Mutations in an antibody Fv modelled against a FeoA-like protein

The target was a bacterial ferrous iron transporter FeoA-like domain-containing protein.

Target sequence: MIPLSMVEKGKKVKVLRFRGGKGLEARLQNLGIMQGAVLTVINNSGGPVIVSRDNSRIVLGKGISHKVIVEYI

Starting Fv, numbered sequentially along each chain: VH: EVQLVQSGAEVKKPGESLKISCKGSGYSFTSYFIGWVRQMPGKGLEWMGFIYPEISFSNYAPSFQGQVTISADKSISTAYLQWSSLKASDTAMYYCARLEDNDFGMYLDSWGQGTLVTVSS VL: DIQMTQSPSSLSASVGDRVTITCRASQSVDGYLAWYQQKPGKAPKLLIYAADKLQSGVPSRFSGSGSGTDFTLTISSLQPEDFATYYCQQNFINIFTFGQGTKVEIK

The two are predicted to dock like this:
């Protein structure tokens, strides 16, 4: 299991948990990023990570993407 | 030194098109988002949206979706804000700004000087 | 959308005064909050990021505090160059929202 910030472009991952506060978790859940959610990494060039979920694209800054723990699927 | 230099002031009539520019220098242009902020005369700051030039990914605040186009030409390190048909209510100062991204979030750490757009009959 | 409400909308103060400006978010933004200063005819300038961290080159009389929904910008001893409008901004995820601004005027 690894931080989302380390996942390469084009890979699919499943969200396992968060290392952030409850505000971060609630905001991400409102965007559909919760435990068990499947994300495709659209871009990761070392800065913000862009993910796709259900054809919606979401930008996660480096600080936030480091706090989202995922596994490859 | 990070610099964002915007195109000059514009005086336009309703119904005309306009494309204003924001040229970045002193950093890796494609590695950072460029945001756009509107400030109507005597009013506060309003977030409009951003572009990530590396992949031409744009995202808009709800009230600006469908009202403007945010684009970039990474070969000349330039972001654009564009209207197809200006309204008098588009009269405002428009700022571009670079989004710094670090472990503590994303912040507007460098700003352009602003472009005044005046739309009147 | 997360709404940001600043208080007061304006204030008058003298050089040397301690000035406090508050910002309230409609829902928790944890510590993802910035403060900007804008002088008339000029672009805004980043003062504080991550609620309490001072941007490089910003004088130490500026400080930020708070987390969750309630945040404060403090100027410990107001200087002539600090008369400006101050904006908070949540920068949590995707959509960024500014407060309406607080104008600090000379008394």
């Amino acid at each position: 299991m690894i931080p989302l910030s380390m996942v390469e472009k084009g890979k699919k991952v499943k969200v396992l948990r968060f290392r952030g506060g409850k505000g971060l978790e609630a905001r991400l859940q409102n965007l559909g990023i919760m435990q068990g959610a499947v994300l495709t990494v659209i871009n990761n060039s070392g800065g913000p990570v862009i993910v796709s979920r259900d054809n919606s694209r979401i930008v996660l800054g480096k600080g936030i993407s480091h706090k989202v723990i995922v596994e490859y699927i | 030194e990070v610099q964002l230099v915007q195109s000059g002031a514009e005086v336009k009539k309703p119904g005309e098109s306009l494309k204003i520019s924001c040229k970045g220098s002193g950093y890796s242009f494609t590695s950072y988002f460029i945001g756009w902020v509107r400030q109507m005369p005597g009013k506060g700051l309003e977030w409009m949206g951003f572009i990530y030039p590396e992949i031409s990914f744009s995202n808009y605040a709800p009230s600006f979706q469908g009202q403007v186009t945010i684009s970039a030409d990474k070969s000349i390190s330039t972001a654009y804000l564009q209207w197809s048909s200006l309204k008098a209510s588009d009269t405002a100062m428009y700022y571009c700004a670079r989004l710094e991204d670090n472990d503590f979030g994303m912040y507007l750490d460098s700003w352009g000087q602003g472009t005044l757009v005046t739309v009147s009959s | 959308d997360i709404q940001m409400t600043q208080s007061p909308s304006s204030l008058s103060a003298s050089v040397g005064d301690r000035v406090t400006i508050t910002c309230r978010a409609s829902q928790s933004v944890d510590g993802y909050l910035a403060w900007y200063q804008q002088k008339p005819g000029k672009a805004p300038k980043l003062l504080i990021y991550a609620a309490d961290k001072l941007q490089s080159g910003v004088p130490s009389r500026f400080s930020g505090s708070g987390s969750g929904t309630d945040f404060t910008l403090t100027i410990s001893s107001l200087q002539p160059e600090d008369f400006a409008t101050y904006y908070c901004q949540q920068n949590f995820i995707n959509i960024f929202t500014f407060g309406q601004g607080t104008k600090v005027e000379i008394k």

All structures and binding outcomes described here came from computation rather than experiment.

1. What happened to predicted binding with VH Y52D was that it fell sharply below that of the template, the best design so far and initially the starting Fv. In CDR-H2, the tyrosine had rested against target I50, a hydrophobic strand residue. The mutant could not be placed with confidence, but a short, charged side chain was probably a poor substitute for a ring on this surface.

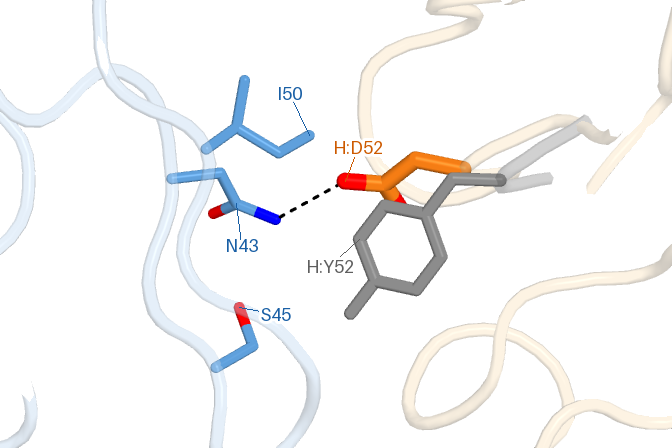
VH Y52D near target N43, S45 and I50, with the old side chain gray, the new one orange and target residues blue. Each close-up shows one of several predicted models, with close polar atoms joined by dashes; only those that persist from model to model count as bonds in the text.

2. The binder with VL F92L was expected to bind more avidly than the template, and replaced it. The CDR-L3 phenylalanine had lain against target G23, L24 and R27, and leucine kept only L24 and R27. Nearby, VL N94 shifted its packing from target I58 to V59. A smaller aliphatic group may have fitted the helix more comfortably, although the contacts did not establish this.

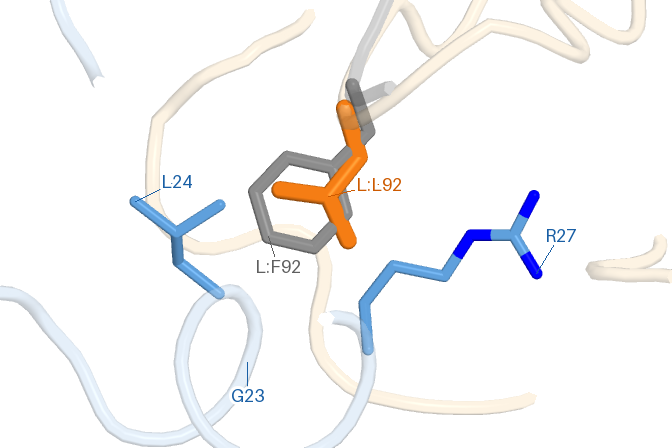
VL F92L beside target G23, L24 and R27.

3. With VH F33K, recognition of the target was predicted to deteriorate markedly. The CDR-H1 phenylalanine had covered target P48 and V59, which lysine only grazed. VH F57 also lost target I50, and VL N94 no longer packed against V59. A charge in this nonpolar patch seemed to loosen the surrounding interface.

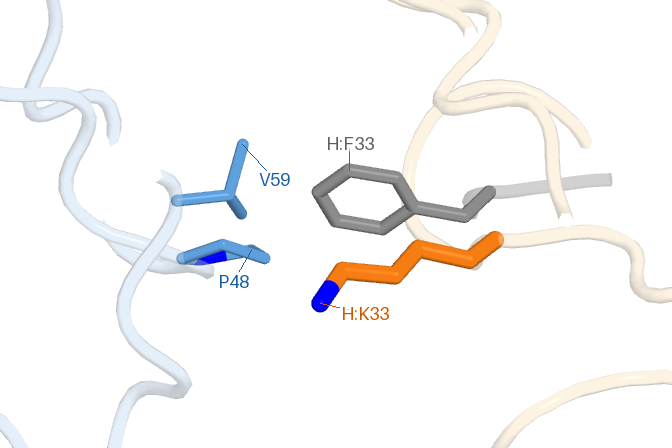
VH F33K beside target P48 and V59.

4. The VL D30S mutant was classified as affinity-reducing in the predictions. The CDR-L1 aspartate had touched target G21 and G23 and hydrogen-bonded to the backbone of G23 and L24, where a helix begins. Serine made no lasting contact, and the hydrogen bonds from VH N102 to target G63 and VL Y32 to target K67 disappeared. A carboxylate suits the exposed amides at the start of a helix, so this cap was probably worth more than the contacts that VH F33 and Y52 gained.

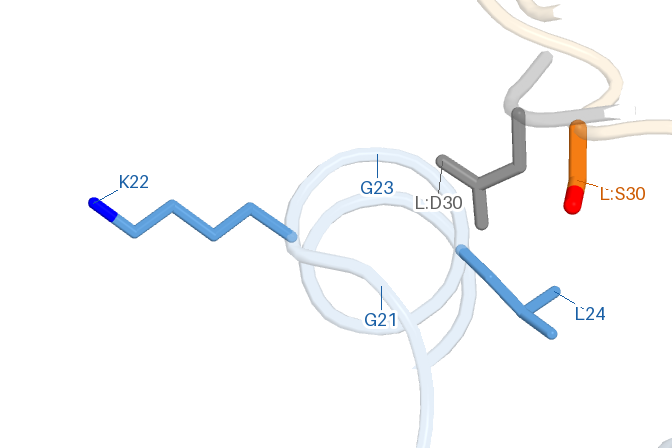
VL D30S beside target G21, K22, G23 and L24.

5. The computed change in binding for VL I93L was negligible, and isoleucine was retained. This CDR-L3 residue had nestled among target L24, R27, L28, L31 and L60, with a hydrogen bond from its backbone to R27. Leucine kept only the packing against R27, L28 and L31, while VL L92 gained target G23. Filling the heart of this hydrophobic patch appeared sufficient.

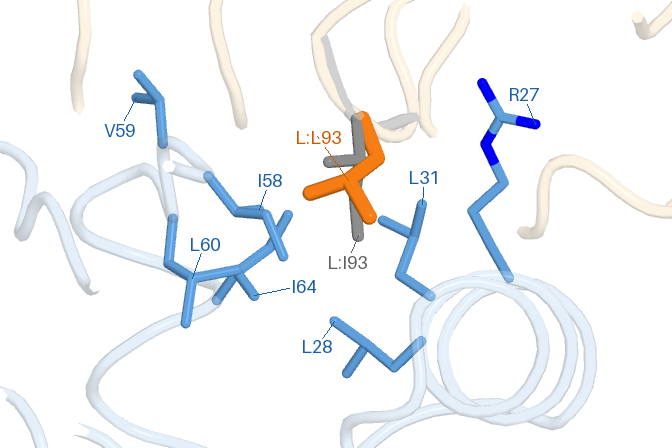
VL I93L among target R27, L28, L31, L60 and I64.

6. With VL L92I, predicted binding stayed about where it was, and the template stood. Isoleucine kept the contacts with target L24 and R27 and added G23, but VL I93 lost its hydrogen bond to R27 and VL N94 its packing against target V59. Either aliphatic isomer seemed to suit this helix face.

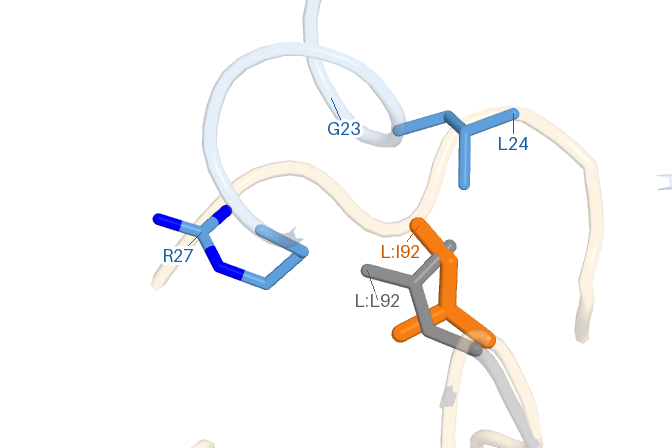
VL L92I beside target G23, L24 and R27.

7. The binder with VL N94Y was expected to bind less avidly than the template. The CDR-L3 asparagine had touched target V59 and hydrogen-bonded to its backbone. Tyrosine preserved these interactions and also reached target L31 and I58, so the contacts alone did not explain the decline. The ring may have been too bulky to sit easily beside the strand.

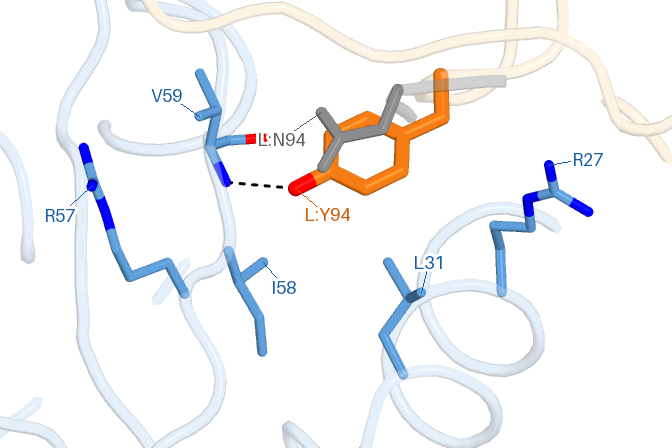
VL N94Y near target L31, I58 and V59.

8. With VL Y32Q, recognition was predicted to deteriorate. In CDR-L1, the tyrosine had lain against target L24 and I64 and hydrogen-bonded to K67, bridging two helices. Glutamine held none of these, and VH F57 lost target I50. Although able to form hydrogen bonds, it presumably lacked the reach and broad nonpolar face needed here.

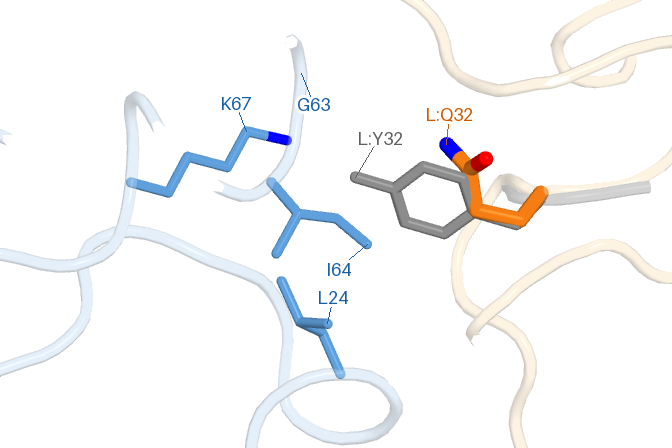
VL Y32Q near target L24, I64 and K67.

9. The VH I55Y/VL D30S mutant was predicted to be strongly affinity-reducing. In CDR-H2, tyrosine kept the isoleucine's contacts with target N43 and I50, added P48, and hydrogen-bonded to the backbone of S45 and P48. VL S30 this time preserved the hydrogen bonds to target G23 and L24, though not the packing against G21 and G23. VH D101 lost target P48, and VL N94 its packing against V59. D30S had been unfavorable alone, so the larger drop suggested an added cost from I55Y, which was not tested separately.

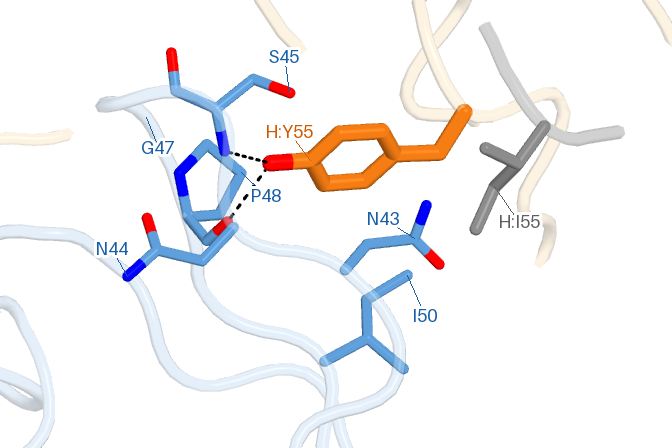
VH I55Y near target N43, S45, P48 and I50.

10. The computed change in binding for VL N94Q was an increase, and this mutant became the template. Glutamine preserved the hydrogen bond to the backbone of target V59 and packed against I58 instead of V59. In CDR-H3, VH D103 gained a hydrogen bond to target H66. The extra methylene may have let the amide reach the strand more easily, without the bulk of a ring.

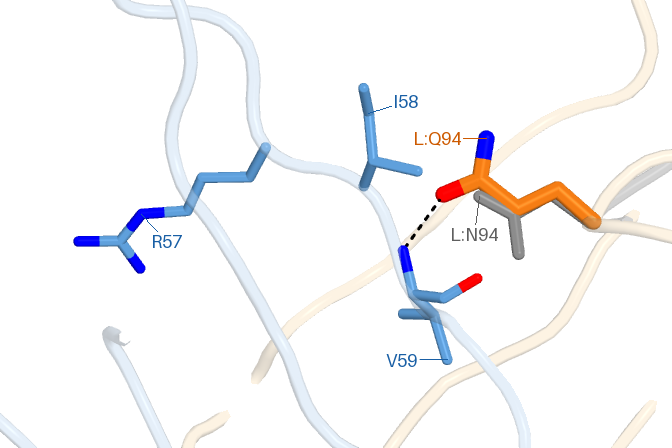
VL N94Q beside target R57, I58 and V59.

11. With VL I95V, predicted binding remained essentially level, and the mutation was not kept. Both side chains merely brushed target R27, although neighboring VL I93 lost target L24. This CDR-L3 position probably lay too far toward the margin for a methyl group to matter.

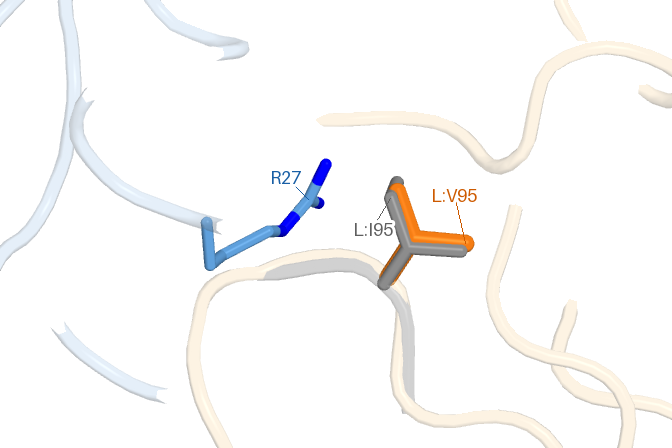
VL I95V near target R27.

12. The binder with VL S28N/Q94W was expected to bind far less avidly than the template. Asparagine in CDR-L1 sat closer to target G23 than serine had. Tryptophan lay against target I58 and V59 but gave up the hydrogen bond to V59. VH D101 and D103 gained hydrogen bonds, while VH F50, Y52 and I55 lost target V59, I50 and N43, respectively. The indole may have displaced CDR-H2, but the effects of the two mutations could not be separated.

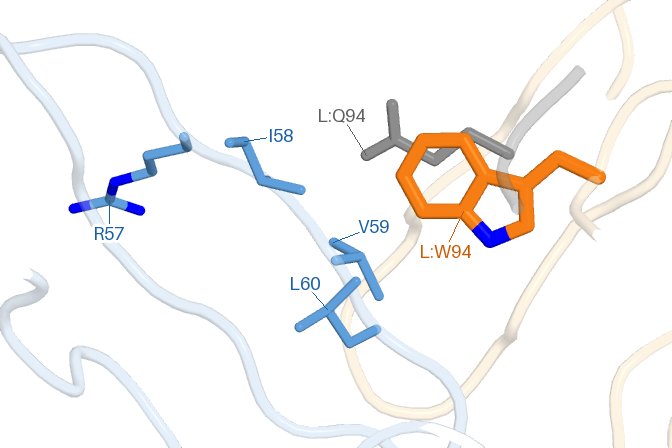
VL Q94W beside target R57, I58, V59 and L60.

13. With VL G31D, recognition was predicted to continue much as before, and glycine was retained. Neither residue engaged the target steadily. Despite lying between VL D30 and Y32 in CDR-L1, the added carboxylate apparently found no partner.

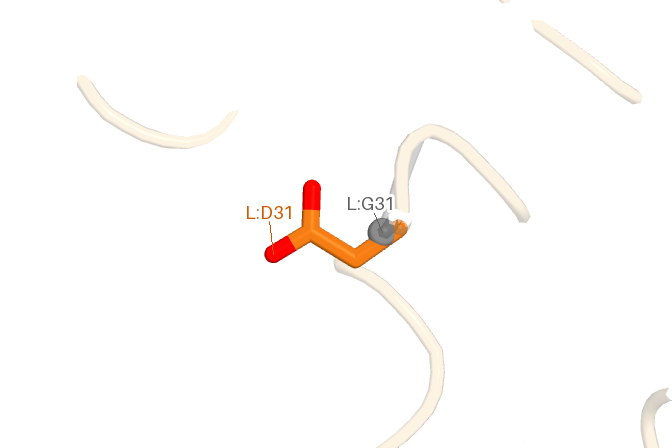
VL G31D, with no target residue close enough to be drawn.

14. The VH M106Q mutant was classified as affinity-neutral in the predictions and was not carried forward. Methionine in CDR-H3 had touched target G61, in a loop, and glutamine did likewise. With no target side chain to complement there, similar length may have mattered more than polarity.

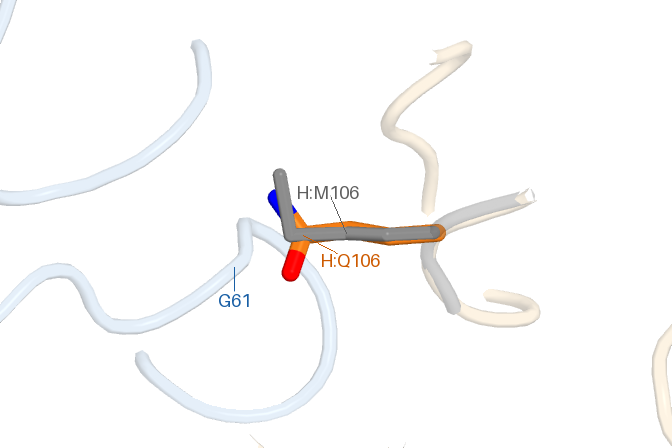
VH M106Q beside target G61.

15. The computed change in binding for VH Y52W was negligible, leaving the template in place. Tryptophan kept target I50 and extended to N43 and P48, while VL D30 gained a hydrogen bond to the backbone of target G21. Taken with Y52D, this suggested that covering I50 mattered but a larger ring added little.

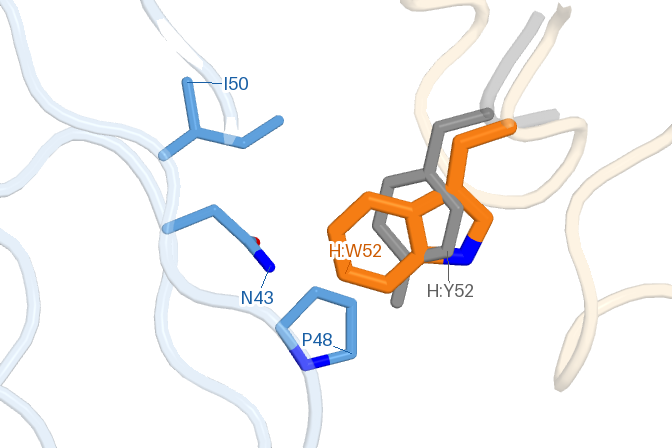
VH Y52W beside target N43, P48 and I50.

16. With VL D30W, predicted binding dropped steeply. Tryptophan lay against target G20, G21 and L24 but lost the aspartate's hydrogen bonds to the helix backbone. The bond between VH N102 and target G63 also disappeared, as did the contacts of VH I55 with target N43 and VL L92 with target L24. Like the serine mutants, this pointed to a preference for a compact, negatively charged cap.

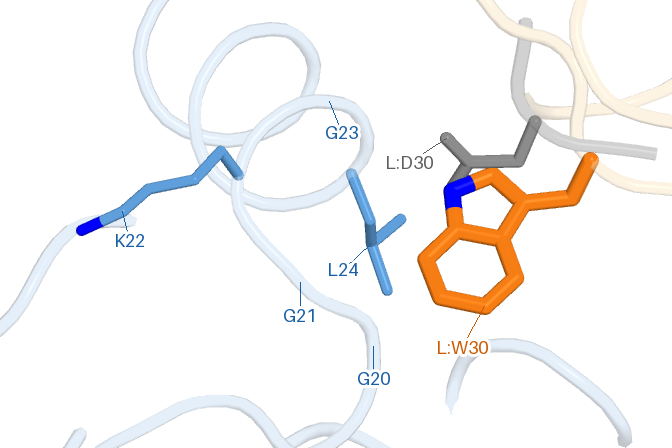
VL D30W near target G20, G21, G23 and L24.

17. The binder with VH F33L/F57L was expected to bind more avidly than the template, and succeeded it. VH L33 kept target P48, and VH L57 in CDR-H2 kept target I50 and R57, but each gave up V59. VH Y52 gained a hydrogen bond to target N43, and VH M106 reached target P48. Smaller side chains that remained nonpolar, unlike the lysine in F33K, may have let their neighbors settle closer. Neither mutation could be credited alone.

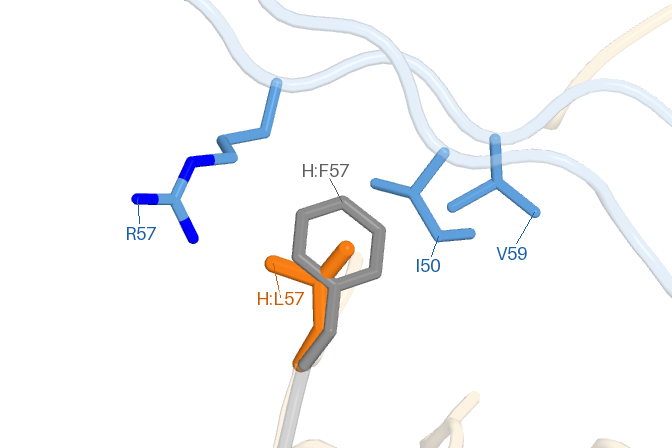
VH F57L near target I50, R57 and V59.

18. With VL Q94Y, recognition was predicted to deteriorate severely, and glutamine was retained. Tyrosine contacted target I58 and V59 but lacked the hydrogen bond to V59. VL L92 gained target G23, whereas VL I93 lost target L60, I64 and its hydrogen bond to R27. In line with the earlier aromatic replacements at this position, the ring seemed to fit poorly, here at its neighbor's expense.

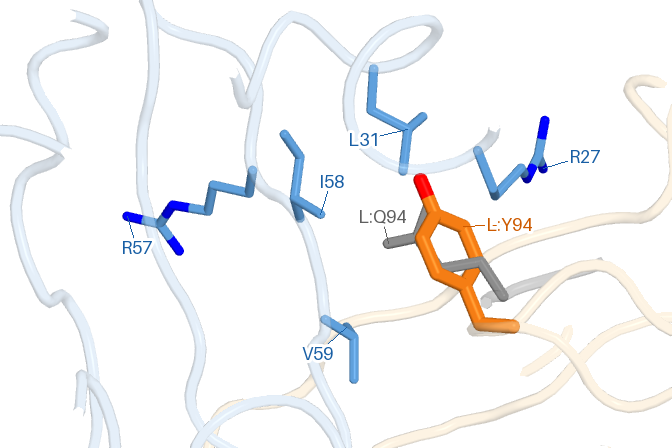
VL Q94Y near target R27, L31, I58 and V59.

The best design overall was mutant 17, carrying VH F33L/F57L and VL F92L/N94Q. Its interface was modelled with confidence, and its predicted binding was far better than that of the starting Fv.

Final sequence: VH: EVQLVQSGAEVKKPGESLKISCKGSGYSFTSYLIGWVRQMPGKGLEWMGFIYPEISLSNYAPSFQGQVTISADKSISTAYLQWSSLKASDTAMYYCARLEDNDFGMYLDSWGQGTLVTVSS VL: DIQMTQSPSSLSASVGDRVTITCRASQSVDGYLAWYQQKPGKAPKLLIYAADKLQSGVPSRFSGSGSGTDFTLTISSLQPEDFATYYCQQNLIQIFTFGQGTKVEIK

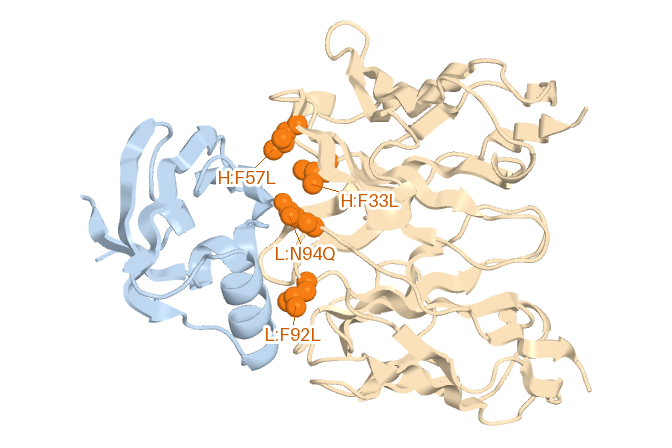
The final complex, with the target pale blue, the binder pale orange and the side chains that differ from the start as orange spheres.

Against this target, the predictions favored moderately sized hydrophobic side chains, supported by polar groups directed at exposed backbone. The helical patch around target L24, R27, L28 and L31 suited leucine or isoleucine at VL 92 and 93. The surface formed by target P48, I50 and V59 suited leucines at VH 33 and 57, taken together, and an aromatic residue at VH 52. Aspartate was favored at VL 30 to cap the helix at target G23 and L24, tyrosine at VL 32 to span target I64 and K67, and glutamine at VL 94 to bond with the backbone of target V59. VH D101, N102 and D103 provided hydrogen bonds to target K62, G63 and H66, but were never varied.

The predictions disfavored lysine at VH 33, aspartate at VH 52, aromatic rings at VL 94, and the replacements tried for VL D30 and Y32. The changes made at VL 31, VL 95 and VH 106 mattered little. Added bulk often brought new contacts without improving predicted binding, so the favored side chain was generally one that met its local partner while leaving its neighbors' interactions intact.